A phenylalanine lies in the middle of this site on an archaeal acylphosphatase, with a cluster of arginines to one side and a loop bearing a proline and a tyrosine to the other. The binder is a helical minibinder of 87 residues.

Target sequence: MRSRAEVRFRGKVQGVHFRDFTRRFARRMNVAGWVRNIPDGSVEAVFEGDGEAINEVIRMLNEEHPYARVDHMDVIWSPSLDEFQRFEIR

Starting binder: LEELIKLLKKRKASPNPGTRSGKNKKMATIFLMIFPIQGARKAGEELNPEALKEALELIKEALANPEDYNFDEEDQEEIRQFLKKVE

The two are predicted to dock like this:
């Protein structure tokens, strides 16, 4: 099912190229959306695509980034709005 | 850089280097090696020449075996352009 996830990543997620790997993992899973750094040290992202693909992107960020450490995530799921065509870093 | 070379060698030697997770970890380590080289070149900073040479050899090997690193077409083109500028 096509889904939308709004996610806030907290932990060691800035200064470690987290946004770059978010884009790379999203691209591989055909997940669209965007990612940005927030001044409080967190990373915010919106993912849009197949729900299982979005979960795989999130898993890869948690498990396969050599230096990042995601200590906590706030996730809000909703039906896809088909708003995005590609994944971008903002 | 020397730390990332050791990490890549460890991941190539791990029990599951050919799984998708193992390939993704190797892919991530390759790009983490590329980023500081690009940054040092832009800043005019020197890297350890022996470590740089070893890193470039590992990056070239990775590009020659893209399925082992789960590189997509964009990744491969990015690495090719990086190598062209460095060499």
């Amino acid at each position: 099912m096509r889904s939308r996830a709004e996610v806030r990543f907290r932990g060691k997620v800035q200064g470690v190229h987290f946004r770059d790997f978010t884009r790379r993992f999203a691209r591989r899973m055909n997940v669209a959306g965007w990612v940005r750094n927030i001044p409080d040290g967190s990373v915010e992202a919106v993912f849009e695509g197949d729900g299982e693909a979005i979960n795989e992107v999130i898993r890869m960020l948690n498990e396969e980034h050599p230096y990042a450490r995601v200590d906590h995530m706030d996730v809000i799921w909703s039906p896809s709005l088909d708003e995005f065509q590609r994944f971008e870093i903002r | 850089l020397e730390e990332l070379i050791k990490l890549l060698k460890k991941r190539k030697a791990s029990p599951n280097p050919g799984t998708r997770s193992g390939k993704n970890k190797k892919m991530a380590t390759i790009f983490l090696m590329i980023f500081p080289i690009q940054g040092a070149r832009k800043a005019g900073e020197e890297l350890n020449p022996e470590a740089l040479k070893e890193a470039l050899e590992l990056i070239k090997e990775a590009l020659a075996n893209p399925e082992d690193y789960n590189f997509d077409e964009e990744d491969q083109e990015e690495i090719r352009q990086f190598l062209k500028k460095v060499e």

Every structure and every change in binding described here is computed for the variant in question, not measured.

In the starting model, the binder's helix 2 lies across the target's Phe21 and Phe25, while acidic residues in and just before helix 4 face the target's arginines. Each variant is built on, and compared with, the best design so far, called the working design.

## Variant 1: position 28

Methionine in place of Ala28 renders the binder more potent in predicted binding. Alanine, on helix 2, touches the target's Phe21 and Pro66. Methionine reaches across the target's Phe21, Phe25, Glu64 and His65, and the binder's Leu7 now rests against that same proline. The long, flexible side chain probably fills space that a methyl group leaves empty. This variant becomes the working design.

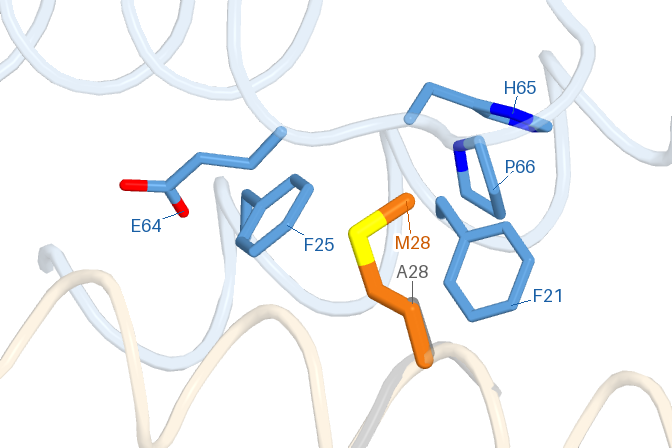
Methionine (orange) in place of Ala28 (gray), with the target's Phe21, Phe25, Glu64, His65 and Pro66 in blue. Throughout, dashed lines are the polar contacts of just the one model drawn; a bond that most other predictions lack is treated as absent in the text.

## Variant 2: position 75

With glutamate in place of Asp75, the predicted interaction is weakened. In the working design, this helix 4 aspartate forms salt bridges with the target's Arg24, Arg27 and Arg28. Glutamate lets go of Arg27, and the binder's Asp72 loses its bridge to the target's Arg28. Since the charge is unchanged, the extra length may fit the network less well in this design. Asp75 stays.

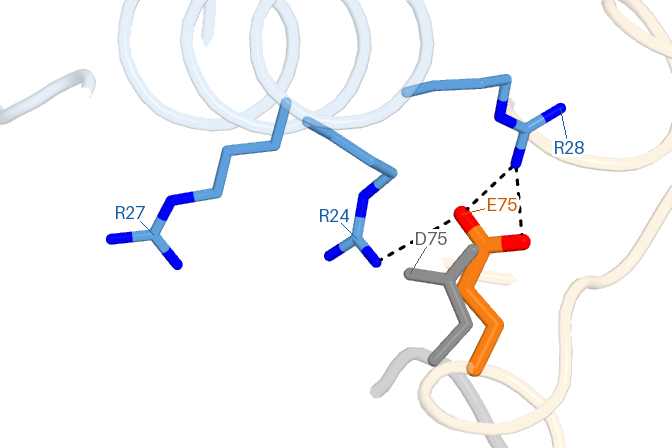
Glutamate in place of Asp75, beside the target's Arg24, Arg27 and Arg28.

## Variant 3: position 75

This mutant carries tryptophan in place of Asp75, and its modelled binding is diminished. The ring lies against the target's Arg24 and Arg28 but cannot form aspartate's salt bridges. The target's Arg27 also loses its bridge to the binder's Asp72, and the binder's Leu32 leaves the target's Tyr67. Bulk seems a poor substitute for charge, and the mutation is dropped.

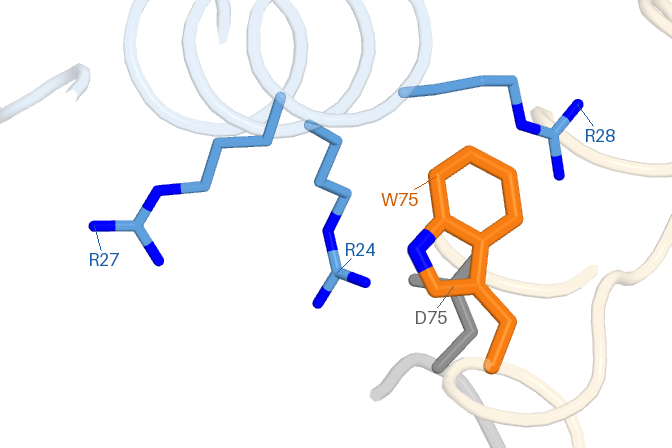
Tryptophan in place of Asp75, with the target's Arg24, Arg27 and Arg28.

## Variant 4: positions 11, 27 and 74

The form with alanine in place of Arg11, isoleucine in place of Met27 and asparagine in place of Glu74 is predicted to perform far worse than the working design. Beforehand, Arg11 on helix 1 only grazes the target's Glu64 and Pro66, Met27 rests on the target's Phe25, and Glu74 pairs with the target's Arg27. The variant cannot be placed reliably, so there are no new contacts to read. Lost charge and altered packing may both matter, but no single mutation can be blamed. None is kept.

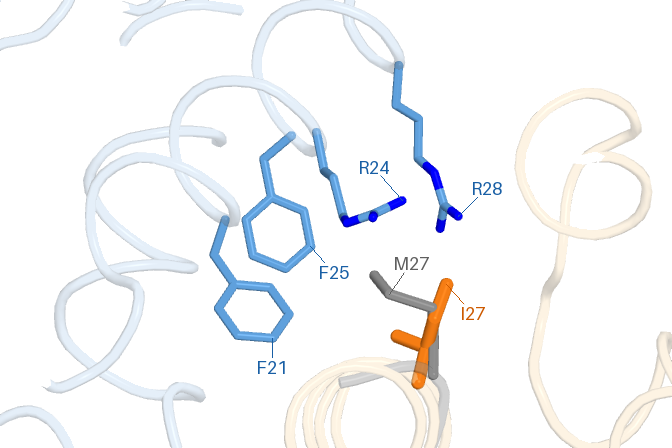
Isoleucine in place of Met27, near the target's Phe21, Arg24, Phe25 and Arg28.

## Variant 5: position 27

Here histidine in place of Met27 lowers predicted binding. This helix 2 position gives up the target's Phe25 and merely brushes its Arg24 and Arg28. The target's Arg28 gains a hydrogen bond with the binder's Asn24 but loses its bridges to the binder's Asp72 and Asp75. A polar ring probably covers the phenylalanine less well than pliable methionine, which stays.

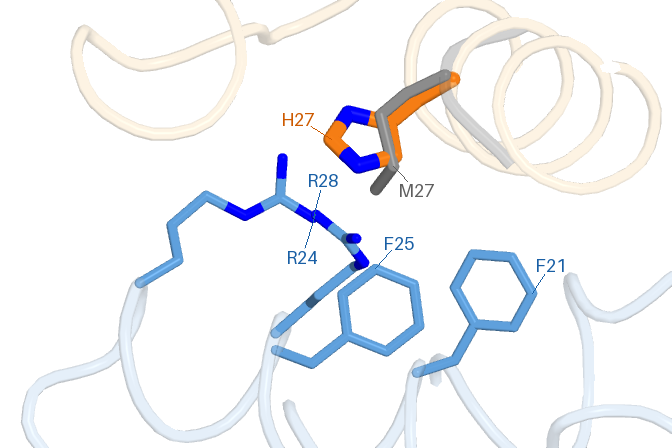
Histidine in place of Met27, with the target's Phe21, Arg24, Phe25 and Arg28.

## Variant 6: positions 7, 21 and 70

Isoleucine in place of Leu7, arginine in place of Ser21 and leucine in place of Asn70 render the binder less potent in the prediction. Position 7 leaves the target's Pro66 and only skims its Tyr67. Ser21 had a hydrogen bond to the target's Glu64, whereas arginine brings a positive charge near the target's Arg59. Loop position 70 trades a backbone hydrogen bond to the target's Arg28 for packing against it. Repulsion is a plausible cost, but the mutations arrive together, and all are discarded.

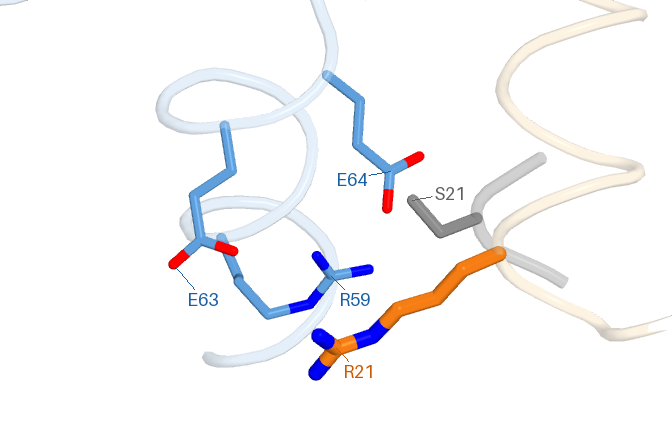
Arginine in place of Ser21, near the target's Arg59, Glu63 and Glu64.

## Variant 7: position 75

In the variant with phenylalanine in place of Asp75, the computed interaction is greatly weakened. No dependable arrangement of the complex emerges. An uncharged ring cannot replace the bridges to the target's Arg24, Arg27 and Arg28, which likely explains the loss, though not why it exceeds tryptophan's. The working design is unchanged.

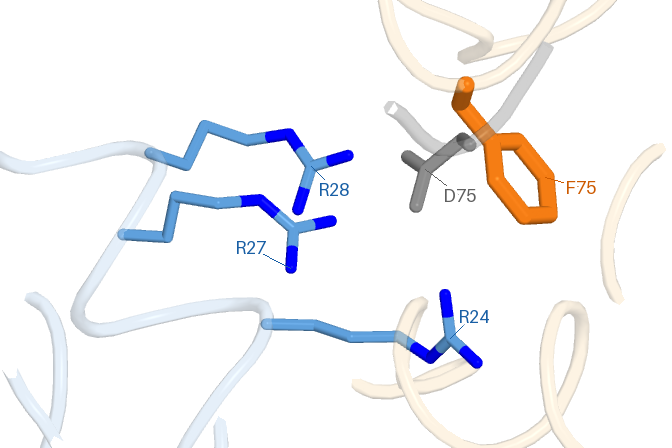
Phenylalanine in place of Asp75, laid onto the earlier design's pose beside the target's Arg24, Arg27 and Arg28.

## Variant 8: position 28

This mutant has asparagine in place of Met28, and predicted binding is sharply diminished. Methionine nestles among the target's Phe21, Phe25, Glu64 and His65; with asparagine, the binder's placement becomes uncertain. Even alanine supported a defined complex, so the trouble is probably a polar amide in largely nonpolar surroundings as well as lost reach. Met28 is retained.

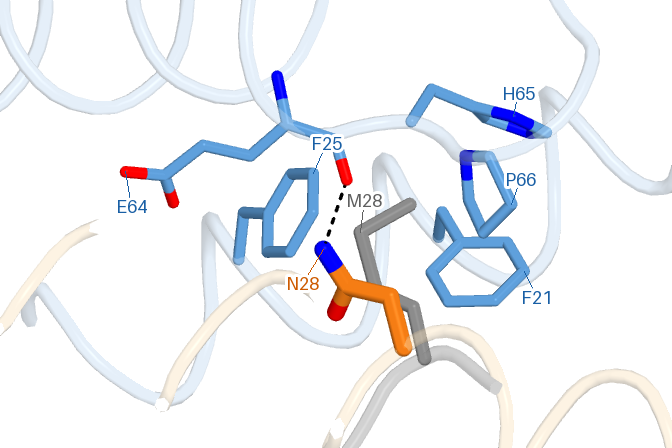
Asparagine in place of Met28, with the target's Phe21, Phe25, Glu64, His65 and Pro66.

## Variant 9: position 74

Against the target, the form with tyrosine in place of Glu74 is expected to perform worse than the working design. This helix 4 glutamate both lies along the target's Arg27 and pairs with its charge. Tyrosine keeps only the packing, and the binder's Asp72 loses its bridge to the target's Arg28. The missing charge is the likely cost, so Glu74 remains.

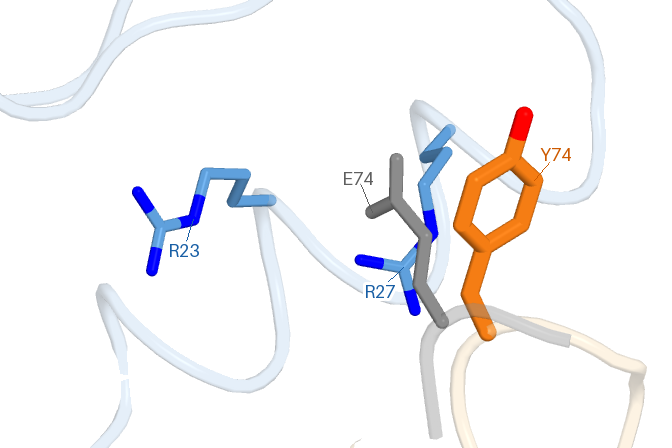
Tyrosine in place of Glu74, beside the target's Arg23 and Arg27.

## Variant 10: position 74

Here phenylalanine in place of Glu74 lowers modelled binding. Again a ring rests on the target's Arg27 without a salt bridge, and new packing of the binder's Arg11 on the target's Pro66 does not make up the difference. Both aromatic variants suggest that this position benefits from an acid. The mutation is set aside.

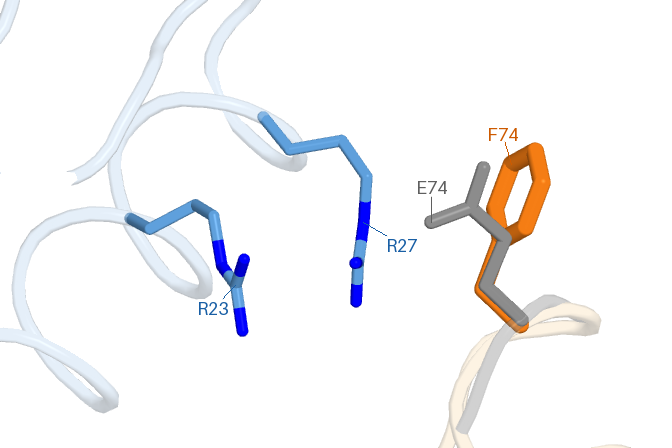
Phenylalanine in place of Glu74, beside the target's Arg23 and Arg27.

## Variant 11: position 78

Leucine in place of Glu78 renders the binder far less potent in predicted binding. Glutamate, further along helix 4, forms a salt bridge with the target's Arg24, and the variant yields no trustworthy complex. Leucine suits helices well, so losing the charge pair is a likelier cause than disturbing the helix. Glu78 stays.

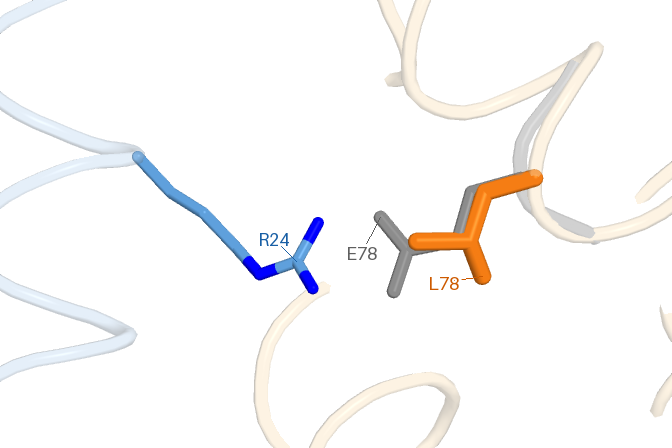
Leucine in place of Glu78, laid onto the earlier design's pose next to the target's Arg24.

## Variant 12: position 75

With glutamine in place of Asp75, the predicted interaction is greatly weakened, and the binder has no well-defined position. Glutamine is nearly the shape of glutamate and can form hydrogen bonds, but it is neutral. Its much larger penalty suggests that the target's arginines need a negative charge opposite them, beyond mere polarity. It is not carried forward.

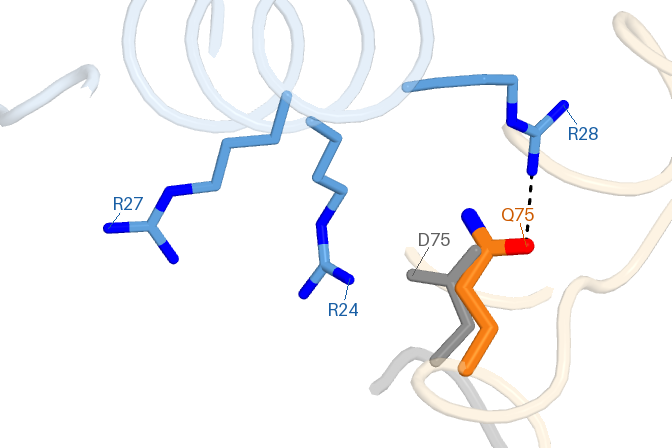
Glutamine in place of Asp75, with the target's Arg24, Arg27 and Arg28.

## Variant 13: position 35

This mutant carries histidine in place of Phe35, and computed binding is severely diminished. The helix 2 phenylalanine covers the target's His17, Asp20 and Phe21. The variant's model is too uncertain to show contacts, but a smaller, more polar ring presumably makes a poorer cover for that surface. Phe35 is kept.

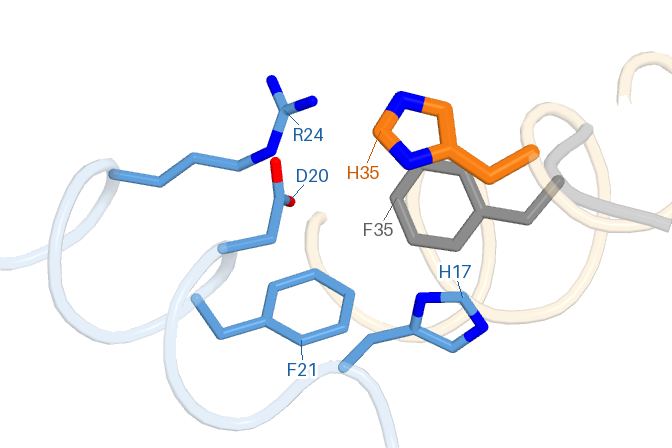
Histidine in place of Phe35, laid onto the earlier design's pose with the target's His17, Asp20, Phe21 and Arg24.

## Variant 14: positions 31, 32 and 78

The form with aspartate in place of Phe31, arginine in place of Leu32 and aspartate in place of Glu78 is predicted to perform far worse than the working design. Phe31 had lain against the target's Phe21 and Arg24, Leu32 against its Phe21, Pro66 and Tyr67, and Glu78 had paired with its Arg24. No reliable complex remains. Burying charges in the hydrophobic centre is probably costly, and the shorter acid may reach less well, but these effects cannot be separated. All are dropped.

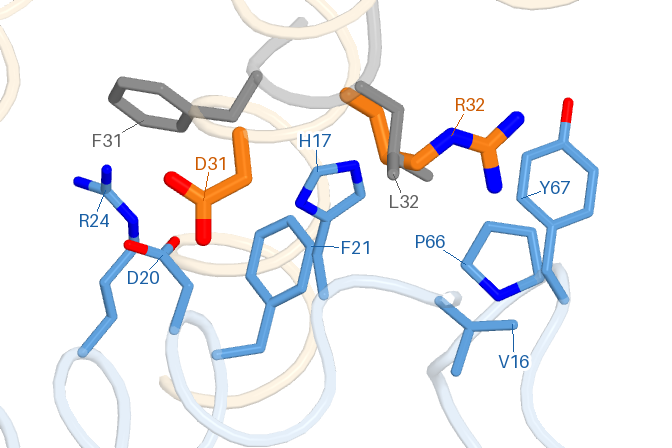
Arginine in place of Leu32 and aspartate in place of Phe31, laid onto the earlier design's pose with the target's Val16, His17, Asp20, Phe21, Arg24, Pro66 and Tyr67.

## Variant 15: position 2

Here lysine in place of Glu2 raises predicted binding. Neither side chain, near the start of helix 1, makes lasting contact with the target, so the contacts do not explain why reversing this charge helps. Lys2 joins Met28 in the working design.

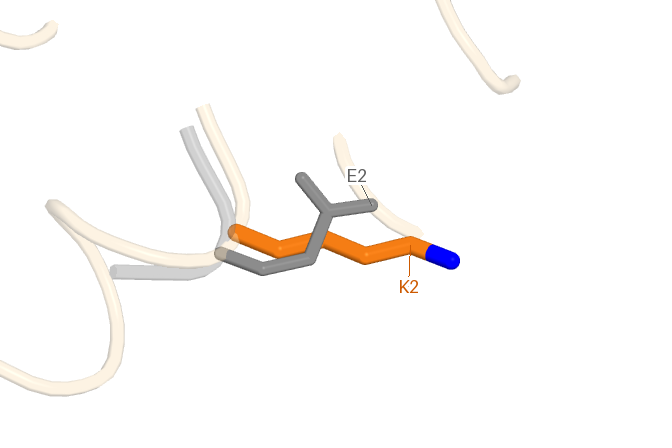
Lysine in place of Glu2, with no target residue close enough to be drawn.

## Variant 16: positions 6, 75 and 84

Serine in place of Lys6, glutamate in place of Asp75 and glutamate in place of Lys84 render the binder more potent in the prediction. Positions 6 and 84, on helices 1 and 4, have no persistent target contact before or after. Glu75 again bridges the target's Arg24 and Arg28 but not Arg27. Packing is also lost between the binder's Leu32 and the target's Tyr67, and between the binder's Glu74 and the target's Arg27.

These contacts do not account for the gain. Glu75 alone was unfavorable in an earlier background, so its companions may outweigh or alter its effect, perhaps by making the binder more negative opposite an arginine-rich site. No mutation can be credited individually, and all three enter the working design.

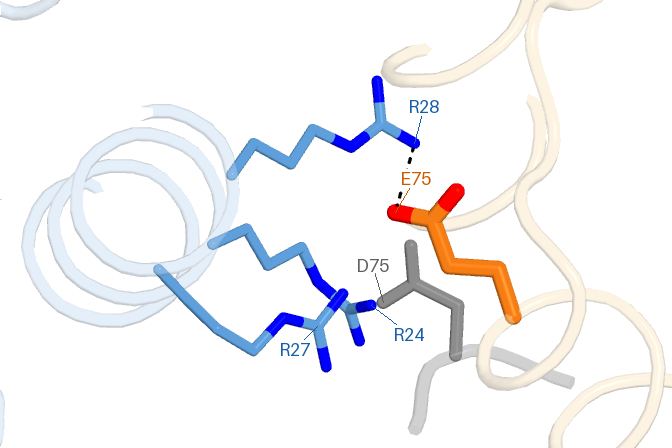
Glutamate in place of Asp75, facing the target's Arg24, Arg27 and Arg28.

## Variant 17: position 70

In the variant with leucine in place of Asn70, the modelled interaction is greatly weakened. The backbone hydrogen bond to the target's Arg28 survives, and the binder's Met27, Leu32 and Glu74 even gain packing, although its Arg20 loses a salt bridge to the target's Glu56. These shifts hardly explain so large a drop. Asparagine may support the loop's shape in a way leucine cannot, which would also fit variant 6. Asn70 stays.

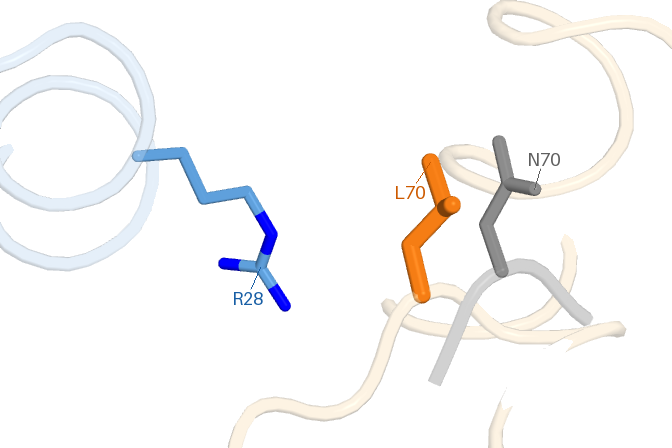
Leucine in place of Asn70, beside the target's Arg28.

## The resulting design

The best design is variant 16, which differs from the start in carrying Lys2, Ser6, Met28, Glu75 and Glu84. Its predicted binding is far better than the starting binder's, and its interface is modelled with confidence.

Final binder: LKELISLLKKRKASPNPGTRSGKNKKMMTIFLMIFPIQGARKAGEELNPEALKEALELIKEALANPEDYNFDEEEQEEIRQFLEKVE

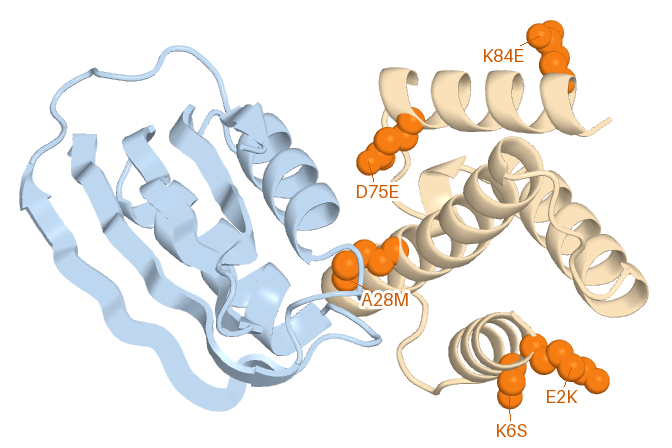
The whole final complex, with the target pale blue, the binder pale orange and the side chains that differ from the start as orange spheres.

## What this target wants

The predictions favor a hydrophobic face on helix 2 over the target's Phe21, Phe25 and Pro66. Position 28 does best with long, nonpolar methionine, and Met27 and Phe35 each outperform histidine. Phe31 and Leu32 complete the face, though they were changed only in combination. At its edge, the binder's Ser21 and Asn24 form hydrogen bonds with the target's Glu64, and the binder's Arg20 pairs with the target's Glu56.

Opposite the target's Arg24, Arg27 and Arg28, the predictions favor acids at binder positions 74, 75 and 78, supported by Asp72 and with asparagine kept at 70. Position 75 needs the charge, and either acid can serve, depending on the rest of the sequence.

They argue against polar or charged side chains in the hydrophobic face, against neutral replacements for the helix 4 acids and, more tentatively, against a positive charge near the target's Arg59. Positions outside the interface are also worth varying, since predicted binding can improve without any new contact.